The binder, a nanobody, covered a mostly helical surface of CCR4-NOT transcription complex subunit 11, where exposed hydrophobic side chains lie among several glutamates. All structures and effects on binding described here came from computation rather than experiment.

Target sequence: MDVRQLLAKAVTQPLPEPQFQAAINGLKEAGEVEDHFGIAPGKLGGLVESNPAVATELLVKLKGTADFPKYLNALLDMEMSLHSMEVVNQLLSAVCLPPEFAHAYVSNCMASCENMKDRFMQNRLVRLVCVLFASMITRNALRVSEVGIELQAFCIEFSRIREAAQLFRLLKAREREPGDPRSQAAESSAS

Starting nanobody: QVQLQESGGGLVQAGGSLRLSCAASGYTVRNLVMGWYRQAPGKEREFVAAINTRGDTSYADSVKGRFTISRDNAKNTVYLQMNSLKPEDTAVYYCAATRTSSLGSVYWGQGTQVTVSS

Structure prediction before any mutation:
Amino acid sequence: MDVRQLLAKAVTQPLPEPQFQAAINGLKEAGEVEDHFGIAPGKLGGLVESNPAVATELLVKLKGTADFPKYLNALLDMEMSLHSMEVVNQLLSAVCLPPEFAHAYVSNCMASCENMKDRFMQNRLVRLVCVLFASMITRNALRVSEVGIELQAFCIEFSRIREAAQLFRLLKAREREPGDPRSQAAESSAS
Amino acid sequence: QVQLQESGGGLVQAGGSLRLSCAASGYTVRNLVMGWYRQAPGKEREFVAAINTRGDTSYADSVKGRFTISRDNAKNTVYLQMNSLKPEDTAVYYCAATRTSSLGSVYWGQGTQVTVSS
Repeated sequence: MDVRQLLAKAVTQPLPEPQFQAAINGLKEAGEVEDHFGIAPGKLGGLVESNPAVATELLVKLKGTADFPKYLNALLDMEMSLHSMEVVNQLLSAVCLPPEFAHAYVSNCMASCENMKDRFMQNRLVRLVCVLFASMITRNALRVSEVGIELQAFCIEFSRIREAAQLFRLLKAREREPGDPRSQAAESSAS
Repeated sequence: QVQLQESGGGLVQAGGSLRLSCAASGYTVRNLVMGWYRQAPGKEREFVAAINTRGDTSYADSVKGRFTISRDNAKNTVYLQMNSLKPEDTAVYYCAATRTSSLGSVYWGQGTQVTVSS
């Protein structure tokens, strides 16, 4: 089965280990990103949910192509899930992406939490989002100097949730480290 | 556009009390995370206390048990009751209002000076 056939299958179902390895190897070895291996941006959600590691490899391979921004937009638009957040976290840690993408993604995550009407589902989403934000900060994919006050407010809004309290403490610890650019800019934000 | 006006600062002896007020206009405080930050001379602005849209409160460790944040929705005003004041509480205190749905939505007051003498 060639890589295009493997990816088509991967959109709808988890790949067995041999096929998973063949898909990963085929993506890494391909010289040309012809027709995005048959995966249009609209198919990315299915691929992410069924095979997040394959989706990550595809996105890394598509970096630098003219259509890559369309795939980034698909990531911004898809439903929040453990798999989608893991793909975004791995992508941000594996490649250098525009800070605007990271900021837009963080904003979308916060908005998704606020817009969730079911309180049980909201609490679950907030826990996942806080774990993701903490990981992004720890890996330097998200800078506290740029988003710290807004993230603090998010944590305070959901302060009943342990992961939000943990994220709040991380934000405070990063704020106090020597050389934090925000320490020099704090006065200028009062106006 | 949200505008925030702090008041209630001043000079007080150690062990004393002050109550700060933050009156908001242009937005209802019920729908915002309202907070107090402070900045001492030569230091970075630091978190003091906040009240969220549900009424839950959060405090910096250094002020827990001494400071109380509260909100009066009818007056669109947030308060910070500061008891058992210490010289290290000396700072300019800033009111902040934040919407949590997007980045770049923080609004600040102009600040009010609190000075605690020993």

Residues are numbered sequentially along each chain, without an antibody numbering scheme, and mutations always refer to the binder. At the start, CDR2 gripped target I156 and E157, CDR3 lay across target M110, E114, E150 and A153, and the framework covered target I149 and F168. Each trial was compared with the best design up to that point, the baseline.

Trial 1, T53V+G104K, ranked far lower, and the complex could no longer be modelled reliably. Binder T53 had hydrogen-bonded to target E157 through both backbone and side chain, and valine lacks the necessary hydroxyl. In CDR3, G104 had made a backbone hydrogen bond to target E150, where a lysine may not fit. Either mutation could have been responsible.

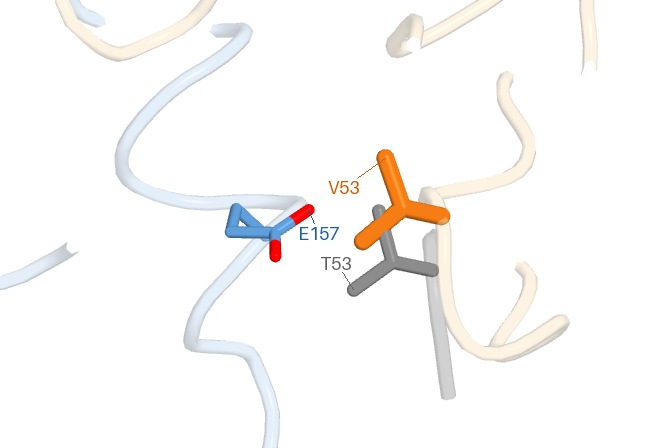
T53V beside target E157, with the old side chain in gray, the new one in orange and target residues in blue. Dashes in these pictures mark polar contacts in a single prediction; the description keeps to bonds found in a majority of the models.

In trial 2, D56L+G104R, the modelled interface deteriorated sharply, leaving no dependable pose. D56 in CDR2 had only grazed target S159. Arginine might seem a natural partner for target E150, but this second loss involving G104 suggested that a close backbone approach mattered more than opposite charges, although D56L could also have contributed.

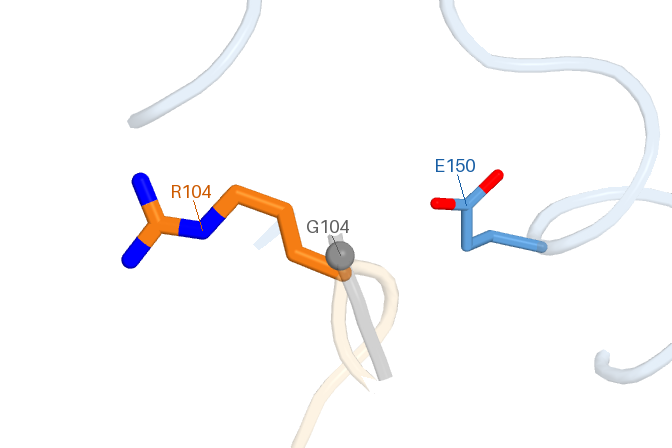
G104R near target E150, with the variant laid onto the earlier pose.

Trial 3, S58D+S105L, was predicted to be very damaging and gave no credible binding mode. Binder S58 had lightly touched target I156 and S159, and S105 had brushed target E150. Putting a charge beside isoleucine and a hydrophobic group beside glutamate may have been mismatched, but such faint contacts hardly explain so large a loss.

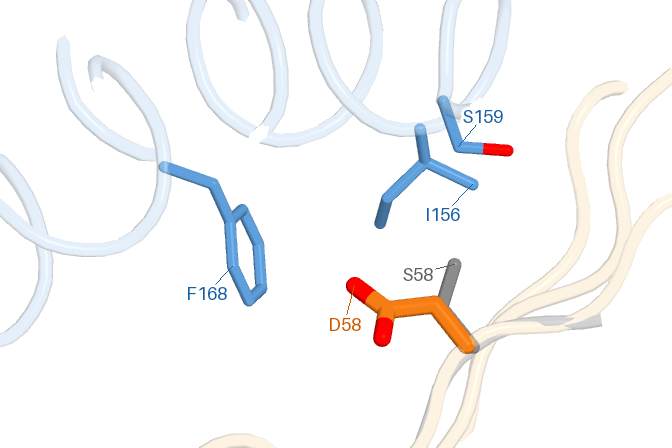
S58D near target I156, S159 and F168, overlaid on the earlier pose.

Trial 4, D56N+S101A, was predicted to destabilize the complex severely, and the nanobody's placement became uncertain. D56 had been peripheral, while S101 in CDR3 had hydrogen-bonded to target E114 through its backbone, which alanine could also do. The contacts offered no clear explanation.

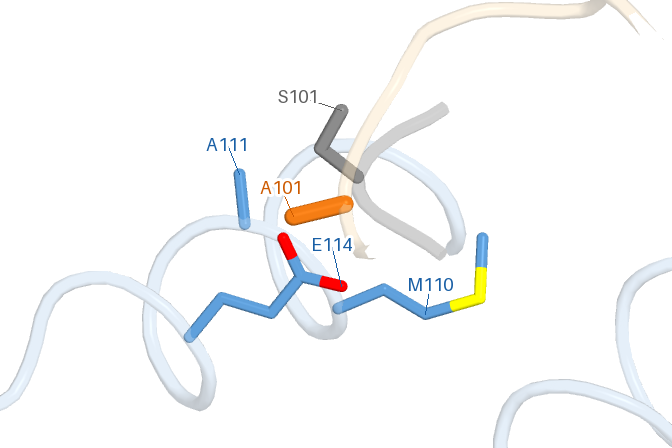
S101A near target M110, A111 and E114, superimposed on the earlier pose.

Trial 5, N31S+S58N+S102L, ranked far below the baseline, also without a trustworthy pose. N31 in CDR1 had no consistent partner, S58 was marginal, and S102 had only skimmed target S107, M110 and E150. The cause remained unclear, and the starting design stayed in place.

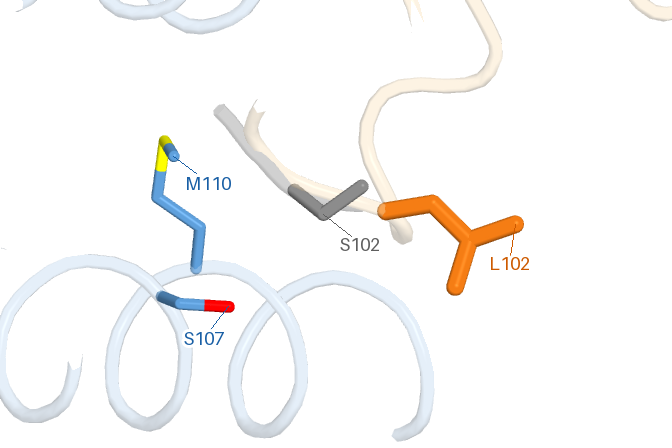
S102L beside target S107 and M110.

With T100V+S102R in trial 6, the modelled interface improved. Binder T100 had hydrogen-bonded to target E114 and rested on A153, whereas valine lay against target F154 and E157. The backbone bond from binder S101 to target E114 also disappeared, and R102 made only glancing contact with target M110 and E150. Hydrophobic contact with the phenylalanine may have outweighed the lost bonds, or arginine may have suited the acidic surroundings. Both mutations entered the baseline.

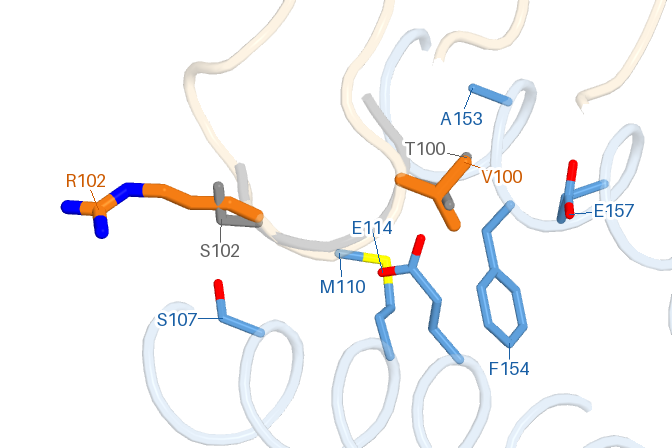
T100V and S102R among target S107, M110, E114, A153, F154 and E157.

Trial 7, R54G+T98F, ranked lower. Glycine removed a CDR2 positive charge close to target R160 but made no lasting contact itself. In CDR3, phenylalanine kept threonine's contact with target A153 and exchanged E150 for I149. Binder V33 lost target A153 and binder L103 lost target V106, so the larger ring may have disturbed neighbouring packing.

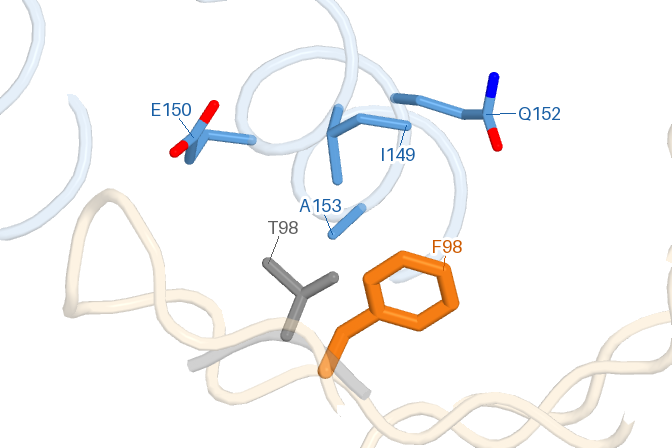
T98F beside target I149, E150, Q152 and A153.

Trial 8, N52E+S105N, was predicted to be highly damaging, with no reliable docking arrangement. Binder N52 had nestled against target I156 and E157 and hydrogen-bonded to their backbone. Glutamate cannot donate such bonds and would bring negative charge near E157. That was a plausible cause, though S105N, at the edge of target E150, was not tested separately.

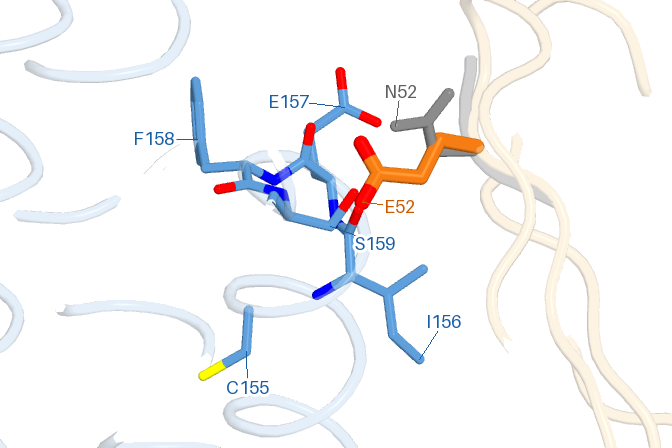
N52E beside target I156, E157, F158 and S159, laid onto the earlier pose.

Trial 9, R30S+S58H+S101R, was predicted to stabilize the complex. Position 30 in CDR1 had no persistent contact before or after. Histidine 58 lay against target I156, which serine had only grazed. R101 gave up serine's hydrogen bond to target E114 but stayed against that residue and formed a backbone-to-backbone bond with target A111, while binder V100 gained contact with target A153. Fuller coverage of the surface probably helped, though no single mutation could be credited. All three were carried forward.

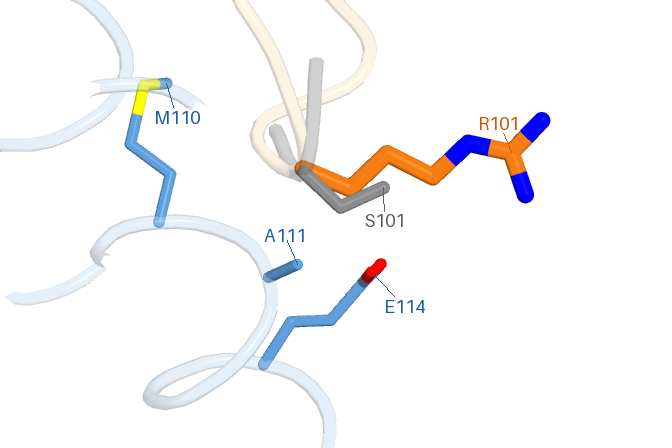
S101R next to target M110, A111 and E114.

The modelled interface deteriorated in trial 10, N52G+L103Y. Glycine lost the hydrogen bonds that N52 had made to the target backbone. Binder L103 had sat among target H103, V106, M110, V147 and E150, with a backbone bond to target S107. Tyrosine instead contacted target M110, E114, A153 and F154, and hydrogen-bonded to E114.

The pose shifted, giving binder F47 a backbone bond to target E175 but separating F47 and A50 from target I156, and V100 from target A153. Tyrosine may have been too large for the leucine's site, although the loss of N52 could also have loosened the fit.

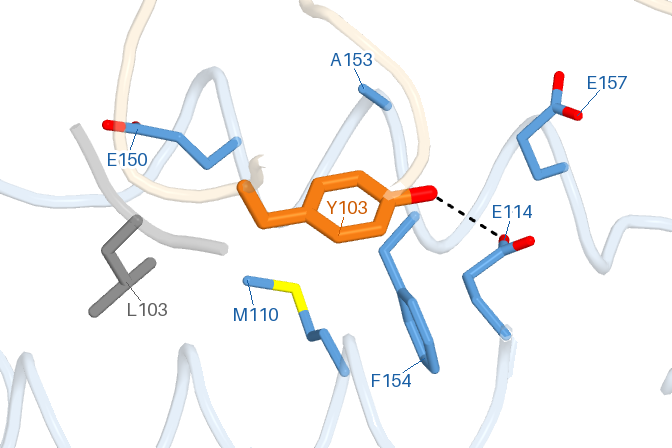
L103Y among target M110, E114, E150, A153, F154 and E157, with the old binder laid onto the new pose.

Trial 11, N52R+Y107H, ranked much lower and yielded no convincing pose. Binder Y107 in CDR3 had no regular target contact, so suspicion fell mainly on position 52. Arginine can donate hydrogen bonds, but it is probably too long to reproduce asparagine's fit against the backbone of target I156 and E157.

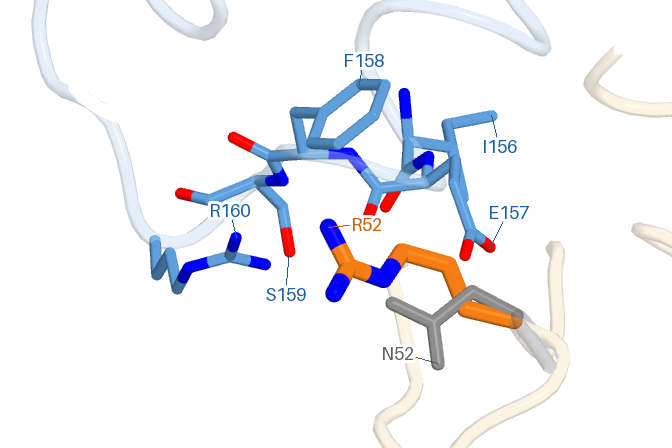
N52R near target I156, E157, F158, S159 and R160, overlaid on the earlier pose.

Trial 12, T28P+R99D, was predicted to be advantageous. Neither position, in CDR1 and CDR3 respectively, had a stable target contact before or after. However, binder T98 gained contact with target E150, and V100 with target E114. The effect may have been indirect, with proline stiffening one loop or the charge reversal adjusting the other. This pair joined the baseline.

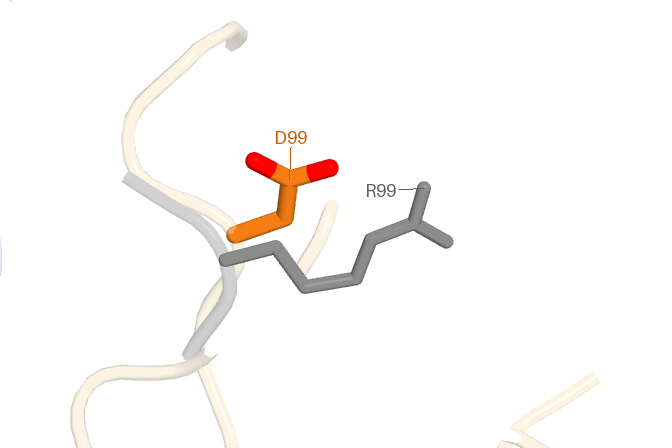
R99D, with no target residue close enough to be drawn.

Trial 13 applied R54G+T98F to this updated baseline and was predicted to be tolerated, ranking about level. Glycine removed the like charge near target R160, along with a hydrogen bond that R54 now made to the backbone of target E157. F98 again traded target E150 for I149. Binder Y37 lost its bond to target Q152, F47 lost target F168, and L103 lost target E150. Gains and losses may have cancelled, and the pair was not kept.

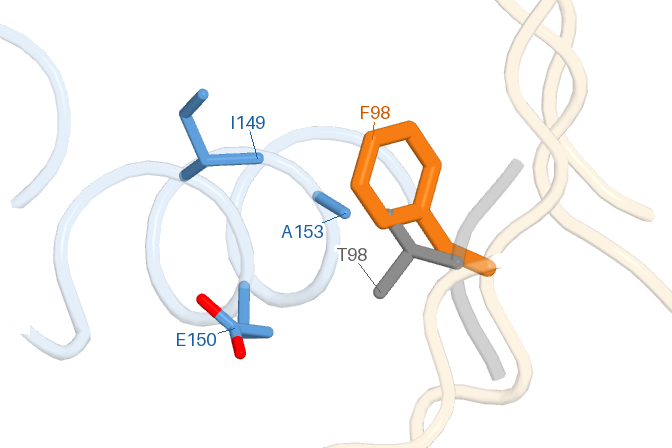
T98F beside target I149, E150 and A153.

Trial 14, N52H+R102Y, was predicted to destabilize the complex strongly. Histidine still touched target E157 but lost I156 and the backbone hydrogen bonds. The pose moved, binder V33 came away from target I156 and E157, and R54 lost its bond to the E157 backbone. Y102, like arginine, only brushed target S107, M110 and E150. The losses clustered around position 52, implicating histidine without isolating it.

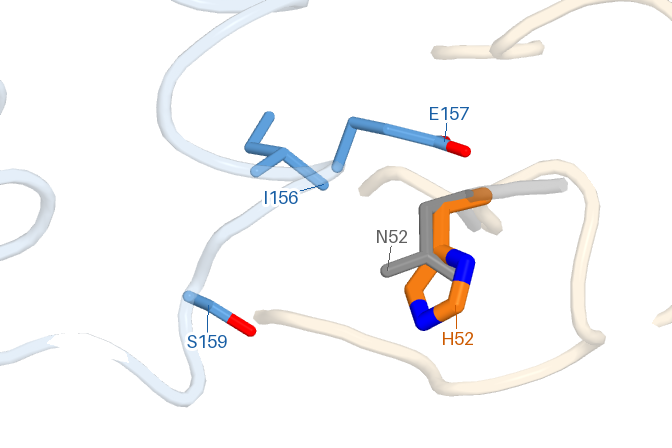
N52H beside target I156, E157 and S159.

Trial 15, N31S+R54G+T98F, ranked about the same as the baseline and was not adopted. Position 31 stayed out of steady contact, and G54 and F98 behaved as in trial 13. Binder Y37 and F47 again lost their links to target Q152 and F168, and V33 lost target A153. Adding N31S thus made little difference here.

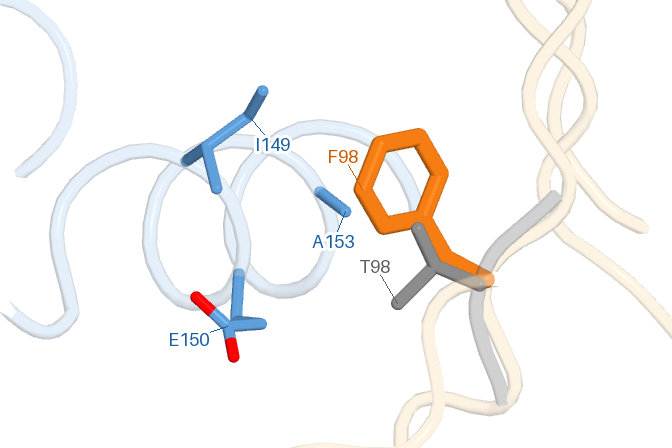
T98F near target I149, E150 and A153.

The best design overall was the one from trial 12, carrying T28P+R30S+S58H+R99D+T100V+S101R+S102R. It ranked far higher than the start, and its interface was predicted with confidence.

Final nanobody: QVQLQESGGGLVQAGGSLRLSCAASGYPVSNLVMGWYRQAPGKEREFVAAINTRGDTHYADSVKGRFTISRDNAKNTVYLQMNSLKPEDTAVYYCAATDVRRLGSVYWGQGTQVTVSS

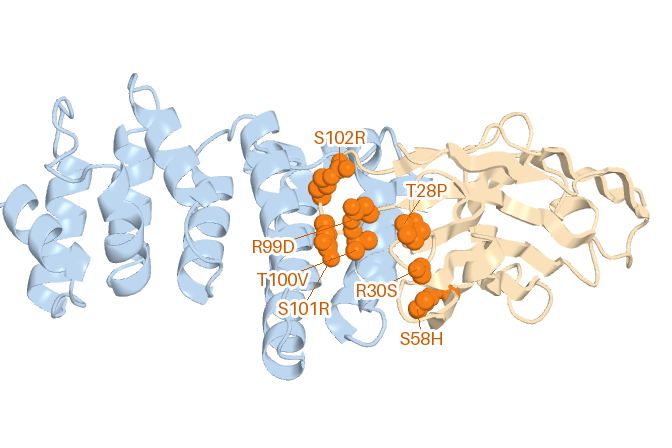
The final complex, with the target in pale blue, the binder in pale orange and side chains that differ from the start as orange spheres.

For this target, the predictions favor small polar residues around target I156 and E157, with binder N52 bonding to their backbone and T53 to E157. They favor hydrophobic cover from binder V33, F47 and A50 over target I156, and from binder Y37, V106 and W108 over target I149. In CDR3, they favor leucine at 103 against target V106, M110 and V147, and glycine at 104 beside target E150. Valine at 100 against target F154, arginines at 101 and 102, and histidine at 58 all arrived in combinations that ranked higher, as did P28 and D99 away from the contact surface.

The changes to avoid, each seen only alongside other mutations, are replacing N52, removing the T53 hydroxyl, enlarging L103 to tyrosine, and putting a long basic side chain at 104. R54G+T98F offered no predicted gain. Overall, the modelled interface favored keeping close backbone hydrogen bonds and snug packing over adding bulk or charge at those anchor positions.